Student: What is the target, and where does the binder sit?

Tutor: It is the serine protein kinase RIO from Nitrososphaerota, possibly just one domain. The site is a patch of strands and adjoining loops, with exposed hydrophobic side chains among charged ones.

Student: Here is the target sequence: MEFESISELKKLLAQNYKIEKVEPRMFTSDAEVNIVRVTLASTDGKTKTIKAYREESHALREFIRNLH

And the starting design, a 94-residue minibinder: MSKISRKEFKKELLNIYDDIVKKYPNDAEEIEKYLNKKLKEVEKKFKLSKKQKKKIKLMREMVKSFKKQFKENPDERKELYEDFLDVLKVLIED

Predicted starting complex, target first:
């Protein structure tokens, strides 16, 4: 099973949402408390936010980095 | 001081988390003050393991950074608050 955040991202991309920004949030230097916030916007101005934590955050960031 | 199980420690910290959510919405100064006070009380009440002490240290570092970022980024305060709470809960439940 793929991570729920990656499935949701794929769904939103298929609905013509575009990734607007990718924000890693770091409140400490310790990698164990990683979060990434991904903001998507549609052409009609709707926005959606996906959050991923810990290992899921790494997987989501890698998936986004590898998008073509 | 008495030892505290992983499950009981998590419950103590989740109670603190829930109180923050209820009582101090979007007030970084009060959140830091409250969190540090409650964490000190936990340290006084229980003999903590290395992992438990590390978690408390991380929570203190997190809230200090949150307060600084909250002050420096007024346009992002709602997002910072939401993200801080999410990361705090993830750390507590780990």
């Amino acid at each position: 099973m793929e991570f729920e955040s990656i499935s949701e991202l794929k769904k939103l991309l298929a609905q013509n949402y575009k990734i607007e920004k990718v924000e890693p949030r770091m409140f400490t230097s310790d990698a164990e408390v990683n979060i990434v916030r991904v903001t998507l916007a549609s052409t009609d101005g709707k926005t959606k936010t996906i959050k991923a934590y810990r290992e899921e955050s790494h997987a989501l960031r890698e998936f986004i980095r590898n998008l073509h | 001081m008495s030892k505290i199980s992983r499950k009981e420690f998590k419950k103590e910290l989740l109670n603190i988390y829930d109180d923050i959510v209820k009582k101090y919405p979007n007030d970084a100064e009060e959140i830091e003050k409250y969190l540090n006070k409650k964490l000190k009380e936990v340290e006084k009440k229980f003999k903590l393991s290395k992992k438990q002490k590390k978690k408390i240290k991380l929570m203190r570092e997190m809230v200090k950074s949150f307060k600084k970022q909250f002050k420096e980024n007024p346009d992002e305060r709602k997002e910072l608050y939401e993200d801080f709470l999410d990361v705090l809960k993830v750390l507590i439940e780990d």

How do they meet?

Tutor: Binder helices 3 and 4 surround target Phe27, while acidic binder residues pair with target Arg25, Arg37, Lys51 and Arg54. All structures and binding verdicts here come from computation, not experiment.

Student: Each variant mutates the incumbent, the best design so far. How does F66L with Q69I fare?

Tutor: It comes out level in the prediction, so the starting design stays. In helix 3, Leu66 only grazes target Phe27, which Phe66 packed against. Ile69 still meets that ring but loses glutamine's hydrogen bond to the target Met26 backbone. New hydrogen bonds from binder Glu61 to target Ser29 may compensate.

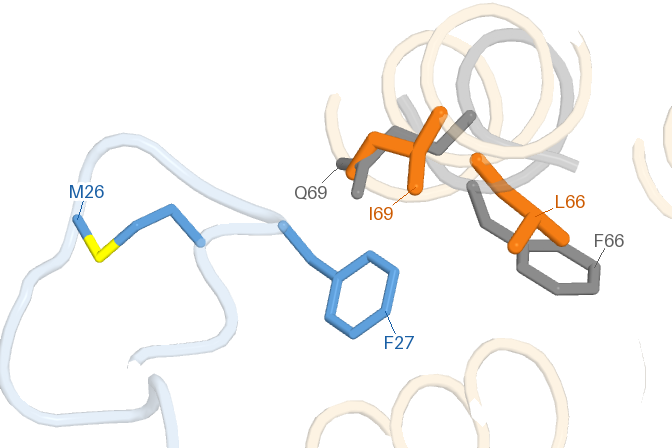
Q69I and F66L beside target Met26 and Phe27, with old side chains gray, new ones orange and target residues blue. Here and below, any dashes link polar atoms that lie close in one sampled model; the discussion ignores those that don't recur across predictions.

Student: What about M62A with S65N?

Tutor: This variant comes out far ahead in the prediction and becomes the incumbent. Met62 packed against target Phe27 and Thr28, which alanine hardly reaches. Asn65, like serine, touches Phe27 and hydrogen-bonds to its backbone. The bonds from binder Glu61 to target Ser29 appear again. Less bulk may let helix 3 settle against the loop, but neither mutation can be credited alone.

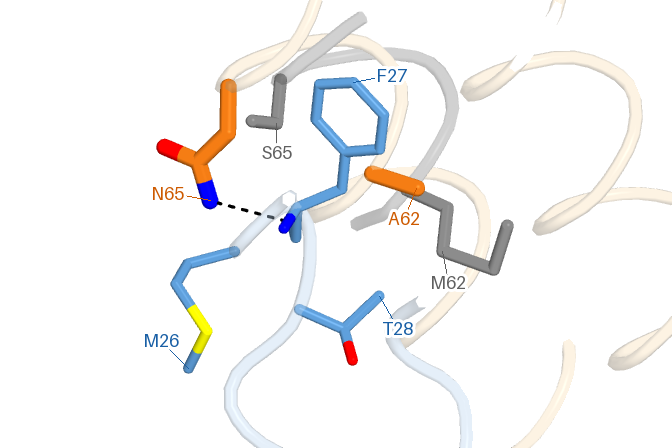
S65N and M62A beside target Met26, Phe27 and Thr28.

Student: And E61Y with V87F?

Tutor: The prediction puts it behind. Tyr61 rests on target Thr28 but gives up both hydrogen bonds to Ser29. In helix 4, Phe87 adds Thr28 to valine's contacts with target Phe27 and Ile35. The lost bonds or crowding by the ring could be responsible.

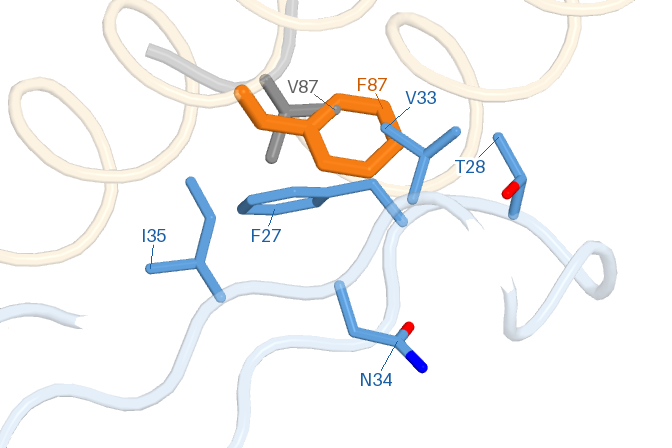
V87F among target Phe27, Thr28, Val33, Asn34 and Ile35.

Student: How does V87H with D94E do?

Tutor: It also comes out behind in the prediction. His87 hydrogen-bonds to the target Val33 backbone and reaches Thr28 and Asn34, but leaves Ile35. Glu94, in the terminal loop, preserves aspartate's salt bridge to target Arg54. A polar ring may suit this hydrophobic patch poorly.

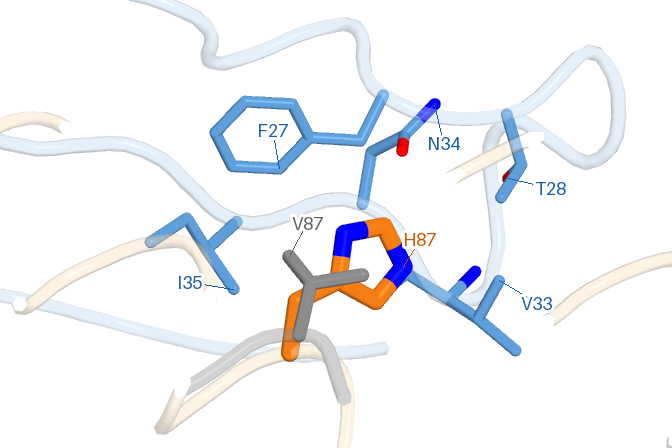
V87H among target Phe27, Thr28, Val33, Asn34 and Ile35.

Student: What happens with L58I and V87A?

Tutor: They come out behind the incumbent in the prediction. In helix 3, Ile58 exchanges leucine's contact with target Asp30 for Thr28. Ala87 retains target Phe27 but loses Ile35. Valine may be the best fit here, though each replacement comes with a second mutation.

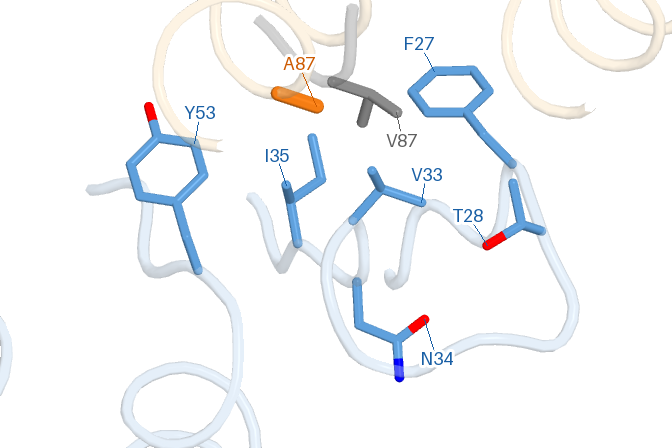
V87A with target Phe27, Thr28, Val33, Asn34, Ile35 and Tyr53.

Student: And A62G with L80Q?

Tutor: In the prediction, that pair comes out behind. Gly62, like alanine, scarcely meets target Phe27 and Thr28, and glycine tends to loosen helices. Leu80 in helix 4 packed against target Arg25 and Phe27, whereas Gln80 only brushes them, probably weakening the hydrophobic cover.

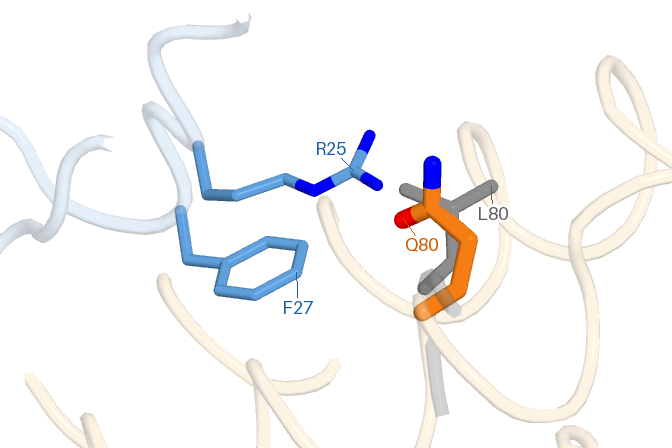
L80Q beside target Arg25 and Phe27.

Student: What do M59Y and L91S do?

Tutor: They come out ahead in the prediction, and both carry forward. Met59 in helix 3 had no stable target contact, but Tyr59 packs against target Val33. Ser91 in helix 4 trades leucine's contact with Val33 for a hydrogen bond to target Glu32. The two may be complementary, one covering the valine as the other finds a polar partner.

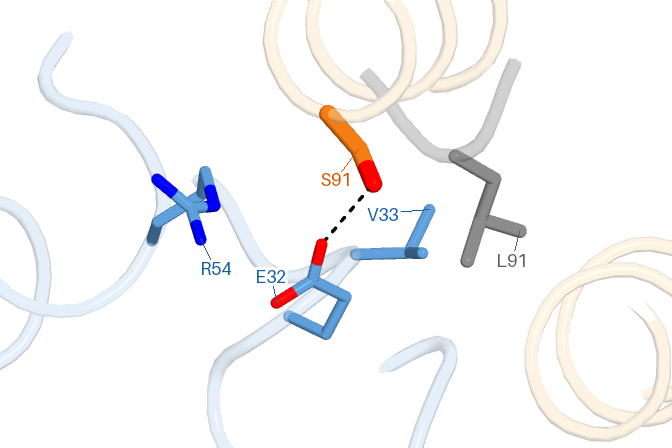
L91S near target Glu32, Val33 and Arg54.

Student: And E79Q alone?

Tutor: The prediction places it ahead, making it the incumbent. Gln79 in helix 4 lies against target Arg37, as glutamate did. Binder Asp86 gains contact with target Ile35 and a hydrogen bond to Tyr53, while binder Asp83 loses Ile35 and its salt bridge to target Lys51. Removing a charge may ease repulsion along this acidic helix, though the contacts give no clear answer.

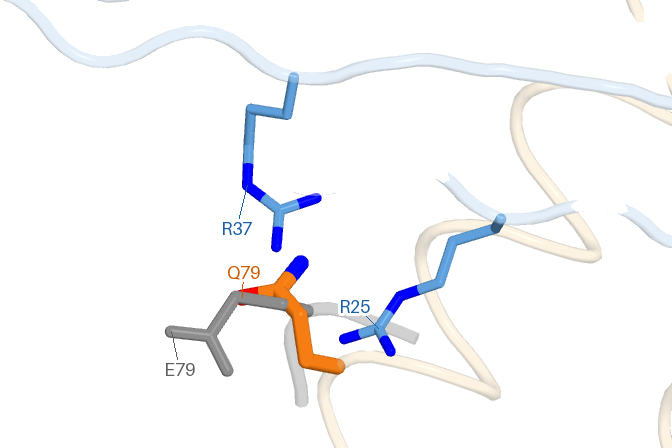
E79Q near target Arg25 and Arg37.

Student: How about D86E with V90P?

Tutor: That comes out far behind in the prediction. Glu86 keeps the salt bridge to target Lys51 but loses the Ile35 contact and the hydrogen bond to Tyr53. Val90 packed on Tyr53, whereas Pro90 merely skims target Arg54. Proline lacks a backbone hydrogen-bond donor and may also distort helix 4.

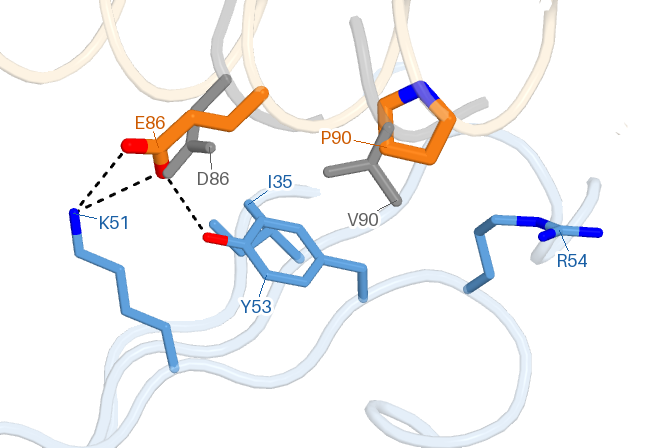
D86E and V90P beside target Ile35, Lys51, Tyr53 and Arg54.

Student: What of E61D with F66H?

Tutor: The prediction leaves it far behind. Asp61 keeps the charge but loses both hydrogen bonds to target Ser29, perhaps because it is too short. His66 still packs against target Phe27, though with a more polar ring. Either change could be costly.

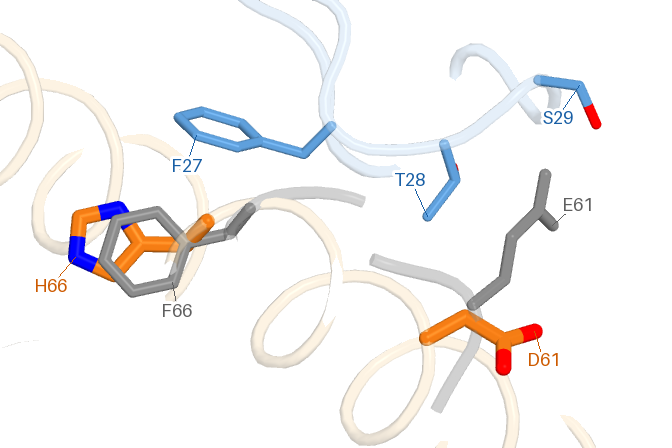
E61D and F66H beside target Phe27, Thr28 and Ser29.

Student: And F84H?

Tutor: This single mutation comes out far behind in the prediction. His84 in helix 4 touches target Phe27 just as phenylalanine did, while binder Asp86 loses target Ile35. Contact alone evidently is not enough, and a large nonpolar ring may be needed.

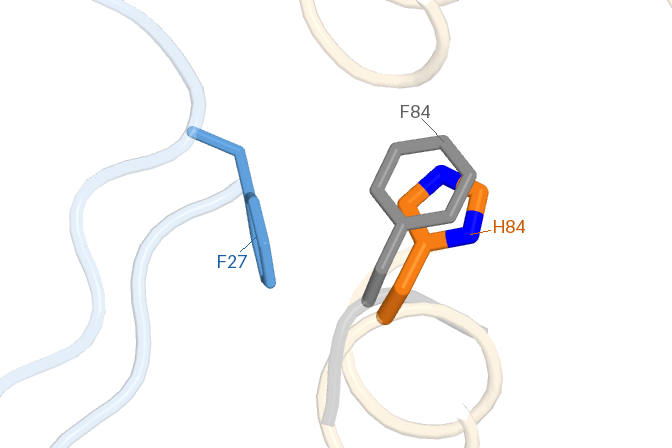
F84H beside target Phe27.

Student: Where do Y59R and E61L land?

Tutor: They come out far behind in the prediction. Arg59 abandons tyrosine's packing on target Val33 and finds no lasting partner. Leu61 still meets target Thr28, but its side chain cannot hydrogen-bond to Ser29. Both losses plausibly loosen the hold on this loop.

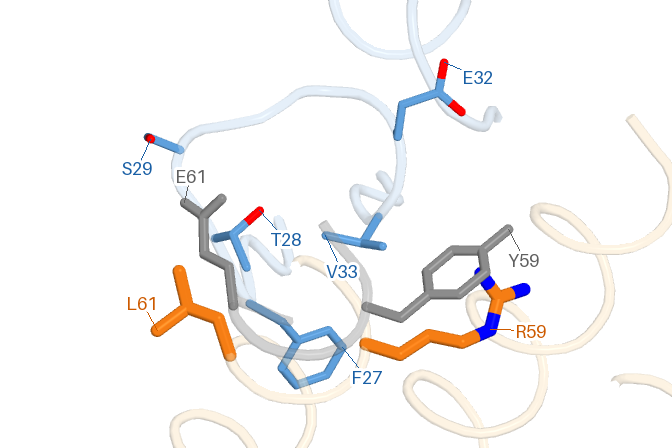
E61L and Y59R near target Phe27, Thr28, Ser29, Glu32 and Val33.

Student: What about F84L?

Tutor: In the prediction it falls far behind. Leu84 keeps the contact with target Phe27, but binder Ala62 loses target Val33 and binder Val87 loses target Tyr53. Hydrophobicity seems insufficient without phenylalanine's size and shape.

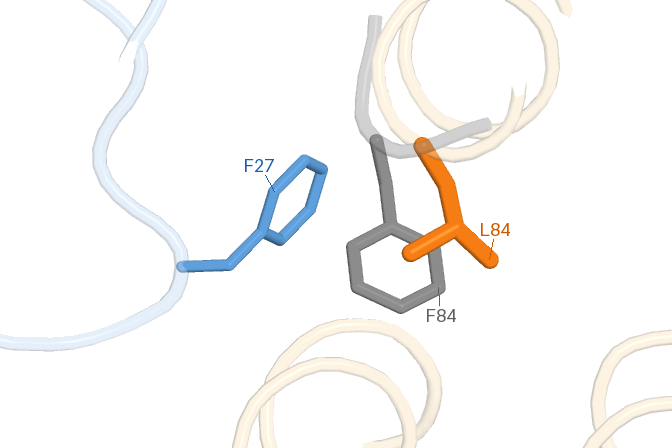
F84L beside target Phe27.

Student: And F84A with S91Q?

Tutor: Together they come out far behind in the prediction. Ala84 still reaches target Phe27 but probably leaves a cavity. Gln91 touches target Glu32 and Val33 without serine's hydrogen bond, and binder Tyr59 loses Val33. Given the other results at position 84, glutamine's share is unclear.

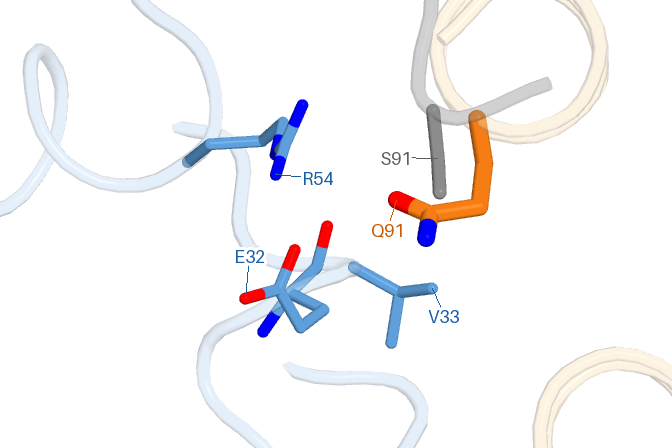
S91Q near target Glu32, Val33 and Arg54.

Student: How does E76F with V90T fare?

Tutor: It comes out far behind in the prediction, and its placement on the target is too uncertain to read new contacts. Phe76 cannot form the salt bridge that Glu76, in a binder loop, made with target Arg25. Thr90 adds a hydroxyl where valine met target Tyr53. Either might matter.

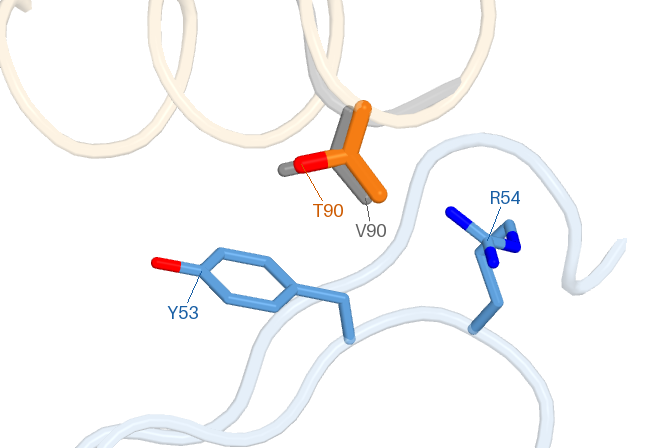
V90T near target Tyr53 and Arg54.

Student: And F84V?

Tutor: The prediction has it far behind. Val84 still contacts target Phe27, but binder Ala62 loses that ring and binder Glu61 loses both bonds to target Ser29. This suggests that Phe84 also helps position helix 3.

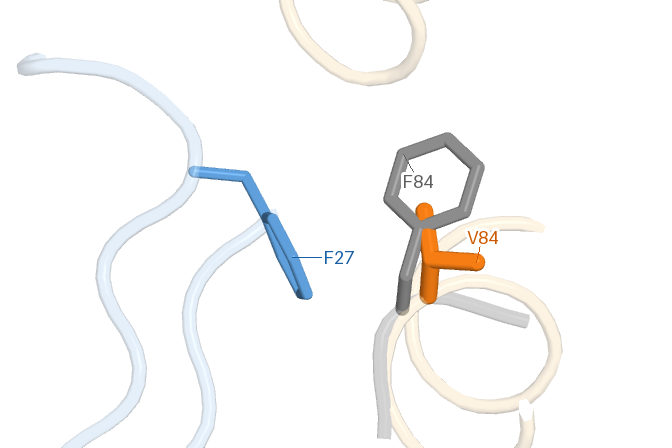
F84V beside target Phe27.

Student: Which design is best overall?

Tutor: The one carrying M62A, S65N, M59Y, L91S and E79Q. It comes out far ahead of the start in the prediction, with a confidently modelled interface.

Its sequence is: MSKISRKEFKKELLNIYDDIVKKYPNDAEEIEKYLNKKLKEVEKKFKLSKKQKKKIKLYREAVKNFKKQFKENPDERKQLYEDFLDVLKVSIED

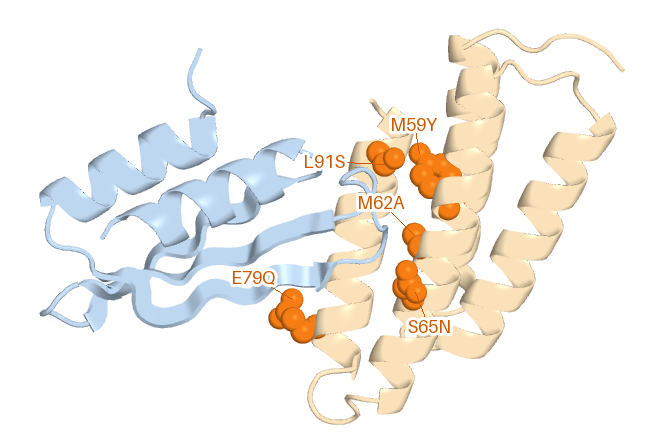
The whole final complex, with the target pale blue, the binder pale orange and side chains that differ from the start as orange spheres.

Student: So what does this target want from a binder?

Tutor: The predictions favor enclosing target Phe27 with binder Phe66, Leu80, Val87 and Phe84, alongside small Ala62 and backbone-bonding Asn65. Phe84 has the clearest support, since three single replacements fall far behind.

Around that core, they favor binder Glu61 reaching target Ser29, Tyr59 covering target Val33, Ser91 bonding to target Glu32, and Val90 against target Tyr53. Acidic binder residues 76, 83, 86 and 94 meet the target's arginines and lysine, while neutral glutamine is preferred at 79.

They disfavor a smaller or more polar residue at 84, rings or alanine at 87, proline at 90, and losing the hydrogen bonds from 61. Apart from positions 79 and 84, these preferences rest on paired mutations or contacts alone, so they are more tentative.